# Refining a minibinder against a polyketide cyclase

The starting design is a 63-residue minibinder that lays two helices against a polyketide cyclase from Alphaproteobacteria.

Target sequence: MASTEFHLVTTWAVDASVQDVWRELSTPESWPDWWPSVNEVTLLRPGDESGIGAVRRMKWSTALPYDLAFNMETTRVEPLSLIEGKASGELDGTGRWTLRRDGAVCNIRYDWIVKVTKPWMVRLAVILKPVFSWNHDVVMERGRQGLVRRLARSA

Starting design: NNSYMSRKEWKRVLRITLKLVQGELAKLEKQKRDSGDDDDKALNQLIADVKNVIKALKALIAQ

The predicted pose of the binder on its target:
Amino acid sequence: MASTEFHLVTTWAVDASVQDVWRELSTPESWPDWWPSVNEVTLLRPGDESGIGAVRRMKWSTALPYDLAFNMETTRVEPLSLIEGKASGELDGTGRWTLRRDGAVCNIRYDWIVKVTKPWMVRLAVILKPVFSWNHDVVMERGRQGLVRRLARSA
Amino acid sequence: NNSYMSRKEWKRVLRITLKLVQGELAKLEKQKRDSGDDDDKALNQLIADVKNVIKALKALIAQ
Repeated sequence: MASTEFHLVTTWAVDASVQDVWRELSTPESWPDWWPSVNEVTLLRPGDESGIGAVRRMKWSTALPYDLAFNMETTRVEPLSLIEGKASGELDGTGRWTLRRDGAVCNIRYDWIVKVTKPWMVRLAVILKPVFSWNHDVVMERGRQGLVRRLARSA
Repeated sequence: NNSYMSRKEWKRVLRITLKLVQGELAKLEKQKRDSGDDDDKALNQLIADVKNVIKALKALIAQ
């Protein structure tokens, strides 16, 4: 089978506590307040006490000329360390945040694993990968800058 | 920095990408002509979807 899966990795290093970063990343309903690419996050179903099973509708604007909408279900939570969710809808995939403290810095890794199943995406995947990667990097860098500004205001 | 590229460099990448996708469309249209099967729904849908990708790329370039 030809590769039909993109695995995009982003790393951020922010001068903030793991606790403060965790609070912001684990509260997606507030992402539109600081992440310019996030237009809307609506809780459709609450999760259990740790947030597992929560389903959120997410609407994103990107460098592409259309919005993306998908549902994200939280599937794993390790407090202060890991949040993972499964995306479905216009975009199928898995997103995983991993946090590690490094002194005064919080290191953040985001794994975005996108499954392409539509015939045109499979046909064009190699050609379009640079555009998808650039779009993803734009969205993520805006997020990093937004998070840094948000945490500076909260300090 | 803008870590991804300047706007001009990004548009150049998009123009190259557009040219490559247009090449793929031409191959699909040739496949359709060579098959003679006007009712191949999967191929017809693929061609239509690739045309939509071309429209999206042109819109990005025009920004």

On the binder's first helix, W10, T17, L20 and V21 meet target W134, V131, I127 and L124 respectively, while E24 and L28 reach target R123. On the second, L46, D49, V50 and V53 gather around target W120 and L124, and L60 touches a target loop at L64 and P65. Near the binder's N-terminus, Y4 and M5 touch target V138 and W134. Every structure and effect here comes from computing and comparing models, not from measurement.

Each mutant is compared with the reference, the best design so far.

1. W10Y replaces the first-helix tryptophan that rests on target W134. Introducing it is predicted to lower binding. The tyrosine keeps W134 and hydrogen-bonds to the backbone of target A63, but the binder shifts and its V50 and V53 lose target L124, which may outweigh the new bond.

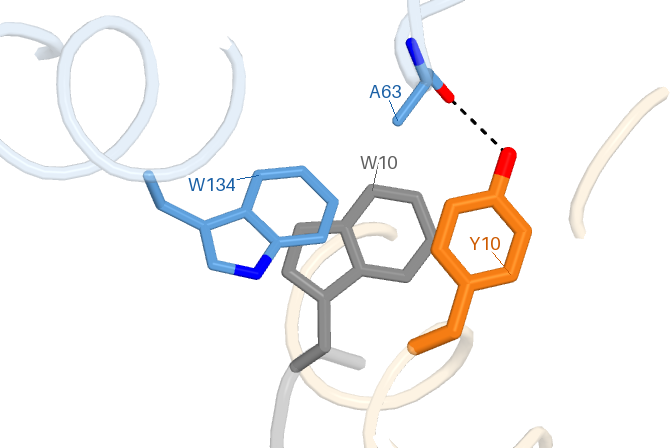
W10Y beside target A63 and W134, with the old side chain gray, the new one orange and target residues blue. In every panel, a dashed line is a polar contact in that particular model; the text counts only contacts that most of the models share.

2. K41P changes a second-helix lysine that has no stable contact with the target. With this substitution, predicted affinity rises, and the mutant becomes the reference. The proline makes no lasting contact either, although binder W10 gains target P130. Proline restricts the backbone, so the benefit may be indirect.

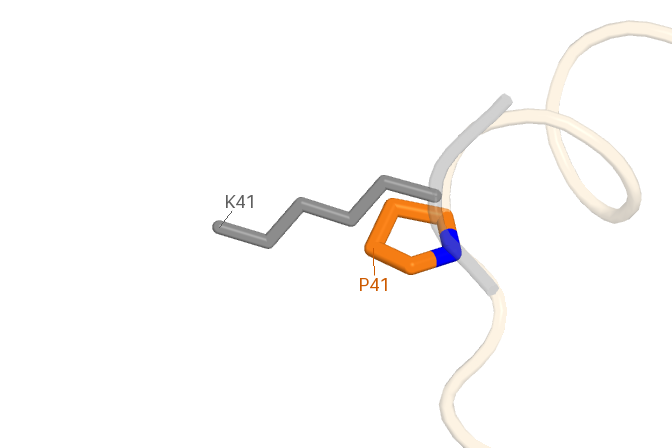
K41P, with no target residue close enough to be drawn.

3. W10Y is now made alongside K41P, where the tryptophan touches target P130, V131 and W134. By the model's reckoning, this mutant is a far weaker binder than the reference. Tyrosine again bonds to target A63 and the binder moves, this time parting its T17 from target V131. The larger indole probably seats the helix better.

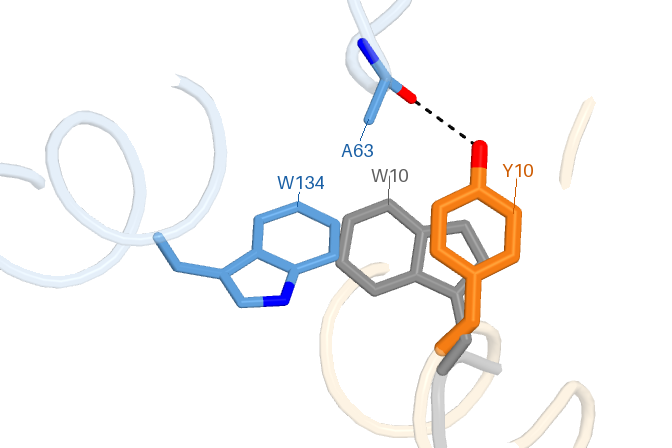
W10Y near target A63 and W134, with the old binder laid onto the new pose.

4. L60M alters the second-helix leucine lying against target L64 and P65. In summary, predicted binding is about level, and the substitution is not kept. Methionine holds both contacts, suggesting that a flexible nonpolar chain of similar size can do the same job.

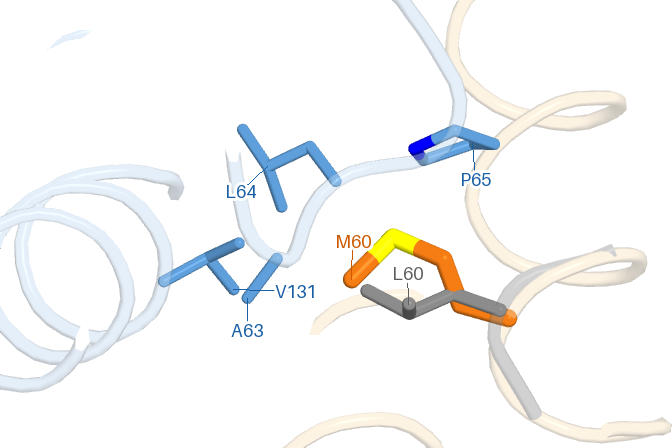
L60M with target A63, L64, P65 and V131.

5. L14M changes a first-helix leucine that only grazes target V131. Should it be made, recognition of the target is expected to continue essentially unaltered, so the reference stands. Methionine settles against target V131 and W134, but binder W10 loses P130 and V131, perhaps an even trade.

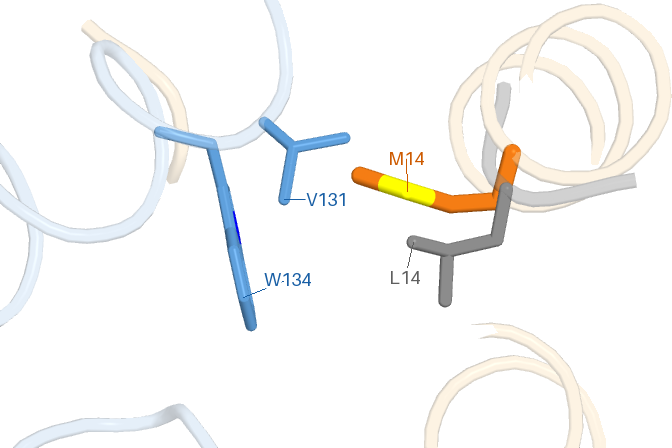
L14M with target V131 and W134.

6. E24W replaces the first-helix glutamate that forms a salt bridge with target R123 and lies against L124 and I127. If you make it, predicted binding goes down sharply. The model cannot place the binder reliably, plausibly because a bulky neutral ring cannot replace the charge pairing.

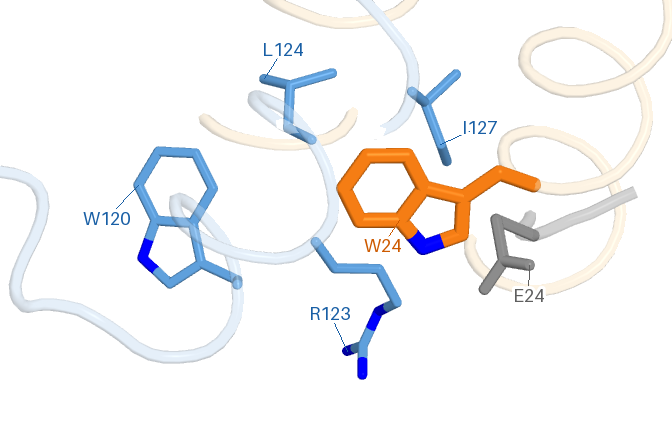
E24W with target W120, R123, L124 and I127.

7. Q63L changes the binder's last residue, which just brushes target A63. Introducing it is predicted to lower binding greatly. Leucine finds no stable partner, and binder W10 loses target P130. These small contact changes do not explain so large a drop.

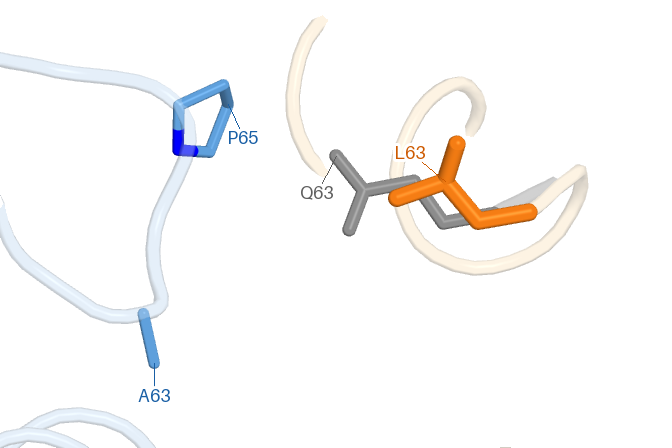
Binder Q63L with target A63 and P65.

8. V53F enlarges a second-helix valine that touches target W120, L124 and L128. Through this change, modelled affinity rises, and K41P/V53F becomes the reference. The phenyl ring keeps W120 and L124 and reaches target P65 and Y66, apparently filling the space between the target's helix and loop. The binder also shifts, so that its W10 hydrogen-bonds to the backbone of target A63 and its M5 and V13 meet target W134.

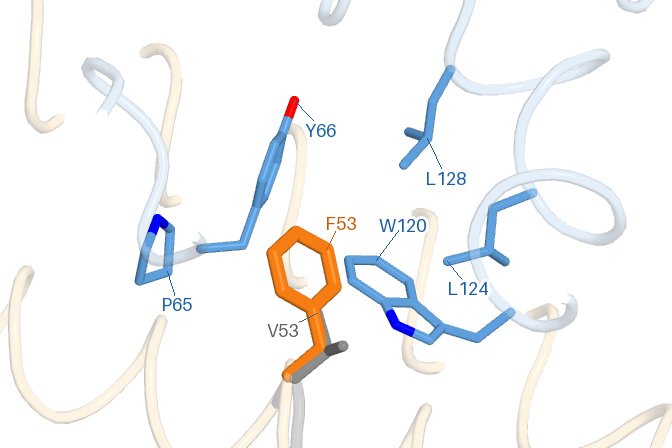
V53F among target P65, Y66, W120, L124 and L128, with the old binder laid onto the new pose.

9. E24D shortens the glutamate paired with target R123 by one carbon while keeping its charge. The model rates this mutant a far weaker binder than the reference and finds no dependable placement for it. Charge alone seems insufficient: glutamate's length may be needed to reach R123 while covering target L124 and I127.

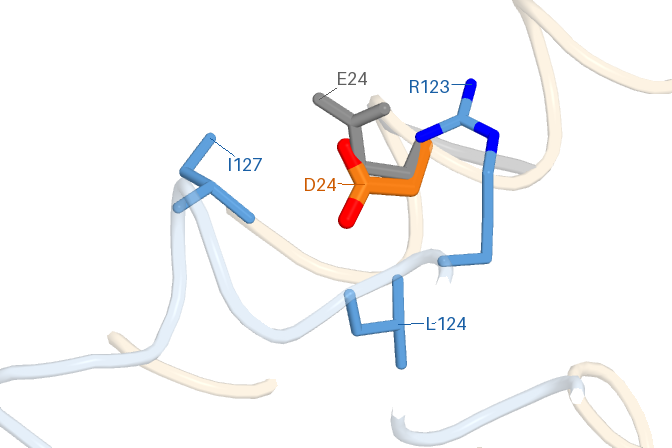
E24D laid onto the earlier pose, with target R123, L124 and I127.

10. A56W puts a large ring in place of the second-helix alanine touching target P65. The predicted direction for binding is steeply downward. Tryptophan makes no lasting contact, the binder shifts, and its W10 loses the bond to target A63. There is probably too little room here for such bulk.

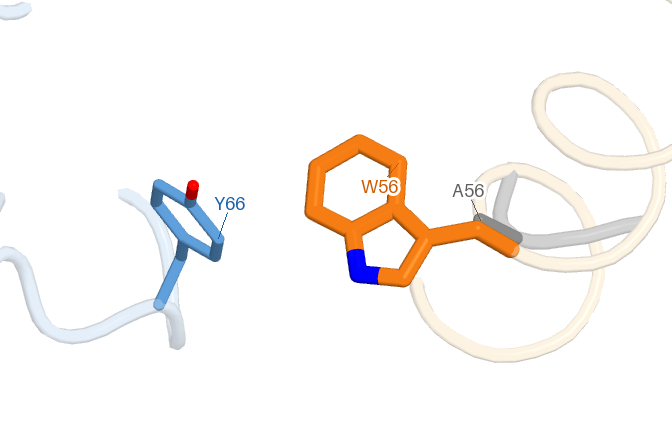
A56W near target Y66, with the old binder laid onto the new pose.

11. S3G removes a side chain in the binder's N-terminal loop that has no regular target partner. Should it be made, predicted recognition stays much the same, and the reference is retained. Glycine has no partner either, although binder Y4 gains target E141. The serine appears to contribute little.

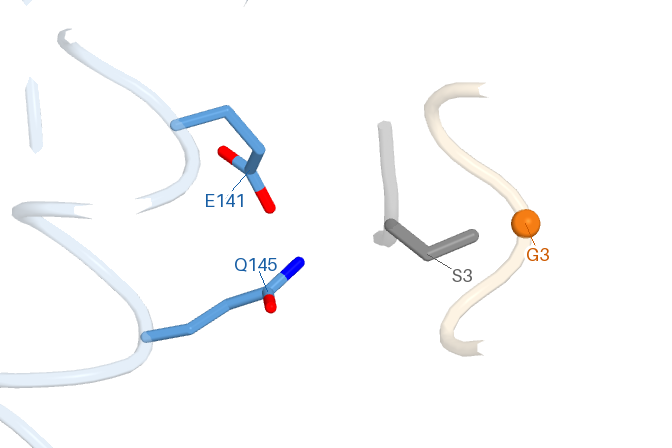
S3G with target E141 and Q145.

12. L57W enlarges a second-helix leucine resting on target P65. If you make it, computed binding goes down. Tryptophan does not hold that contact, and binder T17 and L20 lose target L128, suggesting that accommodating the ring disturbs the first helix's fit.

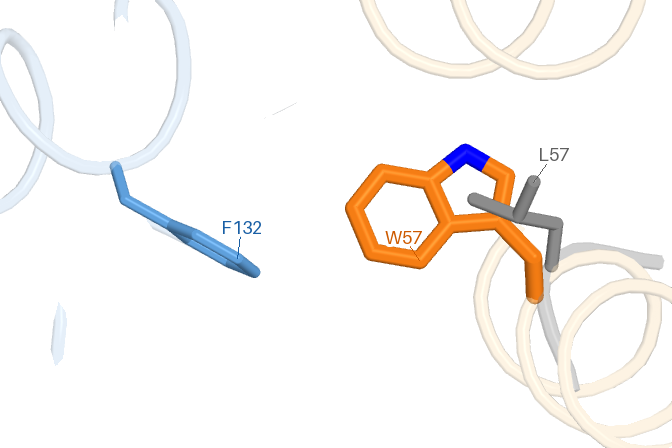
L57W near target F132, with the old binder laid onto the new pose.

13. D49V exchanges the second-helix aspartate against target W120 for a nonpolar residue. Introducing it is expected to lower binding severely. No reliable complex emerges, so contacts cannot supply a reason. Valine's branched shape may suit the helix poorly, or the site may need a polar group.

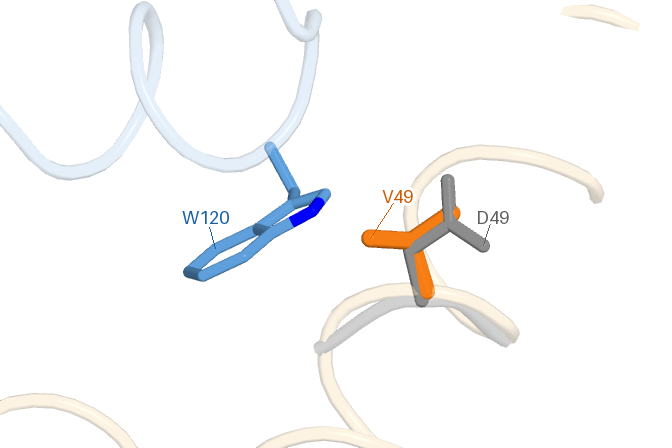
D49V laid onto the earlier pose, with target W120.

14. L57A trims the leucine on target P65 to a methyl side chain. With this modification, predicted affinity falls steeply. Alanine appears too short to reach P65, and as the binder shifts, its W10 loses the bond to target A63 and its V13 leaves target W134.

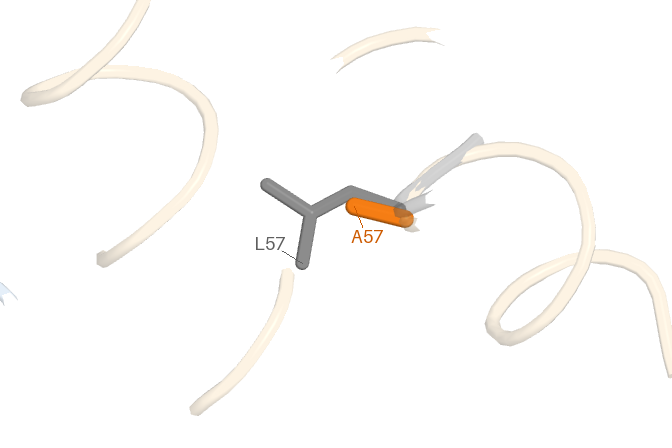
L57A with the old binder laid onto the new pose and no target residue close enough to be drawn.

15. L60F makes an aromatic residue of a leucine that now touches only target P65. By the model's reckoning, the mutant binds more weakly than the reference. The ring spreads over target A63, L64 and P65, but binder V13 loses target W134, and binder T17 and L20 lose target L128. A rigid ring may gain local packing at the first helix's expense.

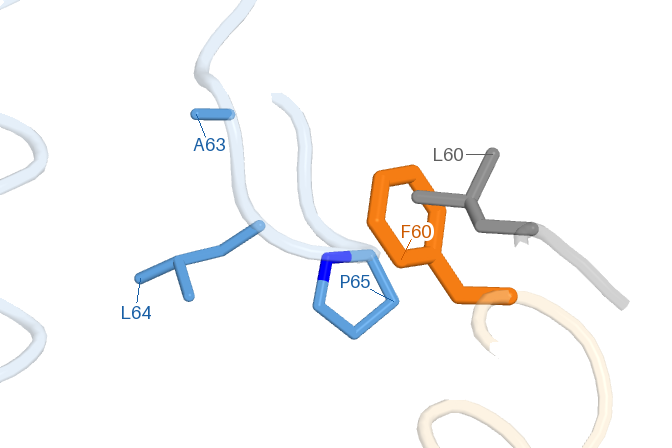
L60F with target A63, L64 and P65.

16. L14Q puts a polar amide in place of a leucine that now lightly brushes target A63 and L64. The computed direction for binding is downward. Glutamine finds no stable contact, binder W10 loses its bond to target A63, and binder F53 loses target L124. Since methionine is tolerated in the earlier reference, nonpolar character here probably supports neighbouring contacts.

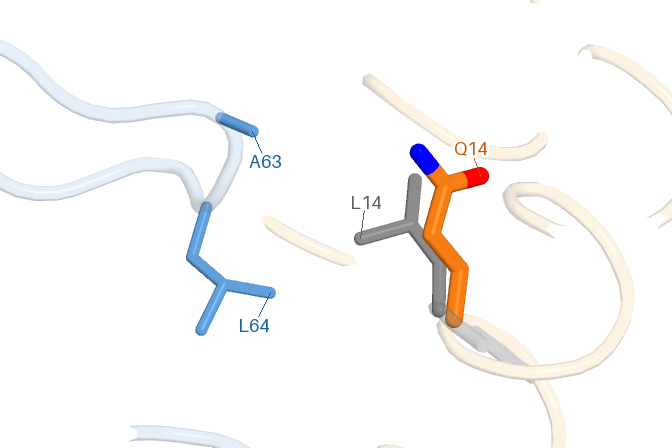
L14Q with target A63 and L64.

17. E24Q keeps the length of the glutamate paired with target R123 but removes its charge. Should it be made, recognition is predicted to deteriorate greatly. The binder has no trustworthy placement. Together with the tryptophan and aspartate mutants, this suggests that the site needs both charge and reach.

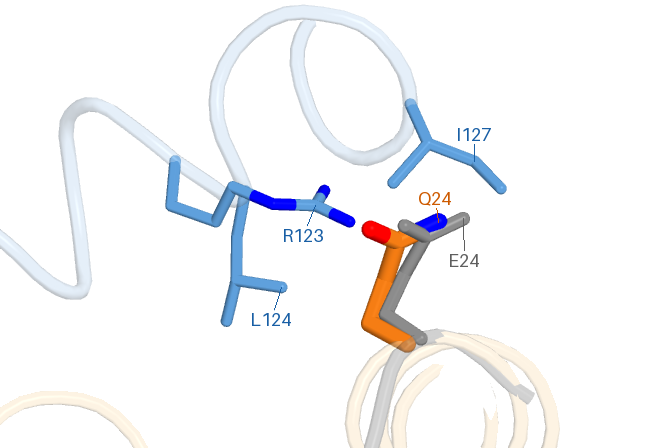
E24Q laid onto the earlier pose, with target R123, L124 and I127.

18. L57M swaps the leucine on target P65 for an unbranched chain of similar size. If you make it, modelled binding goes down sharply. Methionine loses P65, the binder moves, and its W10 no longer bonds to target A63. With larger, smaller and more flexible replacements all faring worse, leucine's particular shape seems to matter.

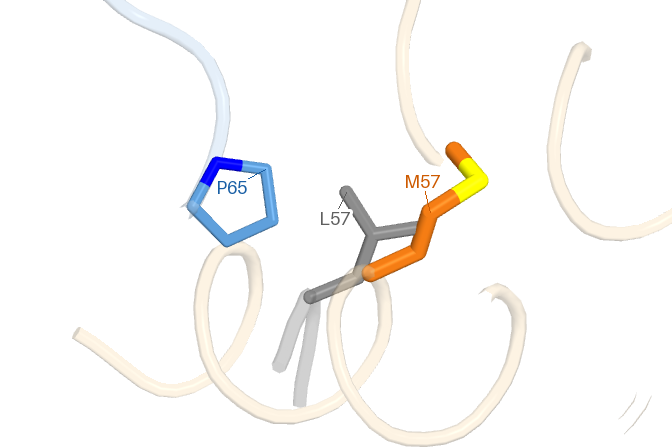
L57M with target P65.

19. F53A removes the ring that touches target P65, Y66, W120 and L124. Introducing it is predicted to lower binding greatly. The model cannot settle on a complex, which fits the idea that this position benefits from a side chain large enough to span the target's loop and helix.

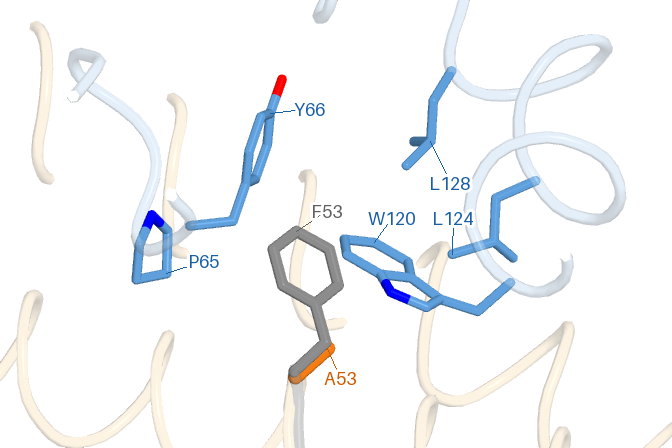
F53A laid onto the earlier pose, with target P65, Y66, W120, L124 and L128.

The best design overall is K41P/V53F. It is predicted to bind far better than the starting design, and its interface is modelled with confidence.

Final design: NNSYMSRKEWKRVLRITLKLVQGELAKLEKQKRDSGDDDDPALNQLIADVKNFIKALKALIAQ

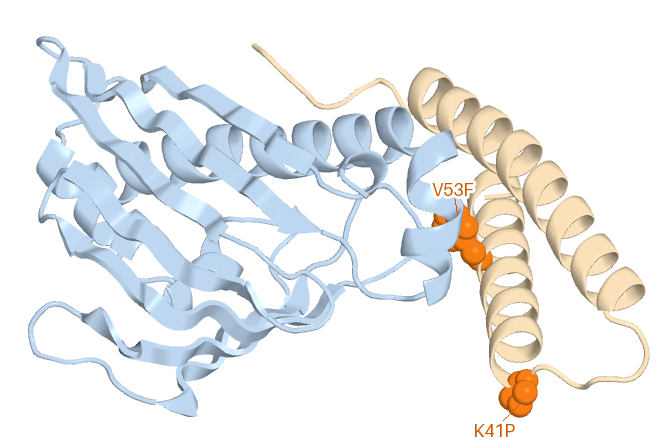
The final complex, with the target pale blue, the binder pale orange and the side chains from K41P/V53F as orange spheres.

The predictions favor a binder that covers the target's nonpolar helical surface from W120 to W134 while also holding its A63 to Y66 loop. A large aromatic side chain at binder position 53 links the two. On the first helix, T17, L20 and V21 cover target L128 and its neighbours, and W10 joins target W134 to the backbone of A63. Tryptophan is favored over tyrosine there, and position 24 calls for glutamate facing target R123. On the second helix, the models prefer aspartate to valine at 49 beside target W120, and a small residue at 56 and leucine at 57 against target P65. Leucine or methionine serves at 14 and 60, at least before V53F, and proline at 41 helps without a stable contact of its own.

The predictions disfavor changing the charge or length of binder E24, placing aromatic bulk at 56, 57 or 60, cutting 53 or 57 down to alanine, putting a polar amide at 14, and ending the chain with leucine. A new hydrogen bond or wider local packing can accompany weaker predicted binding, so each substitution is best judged by how both helices sit afterward.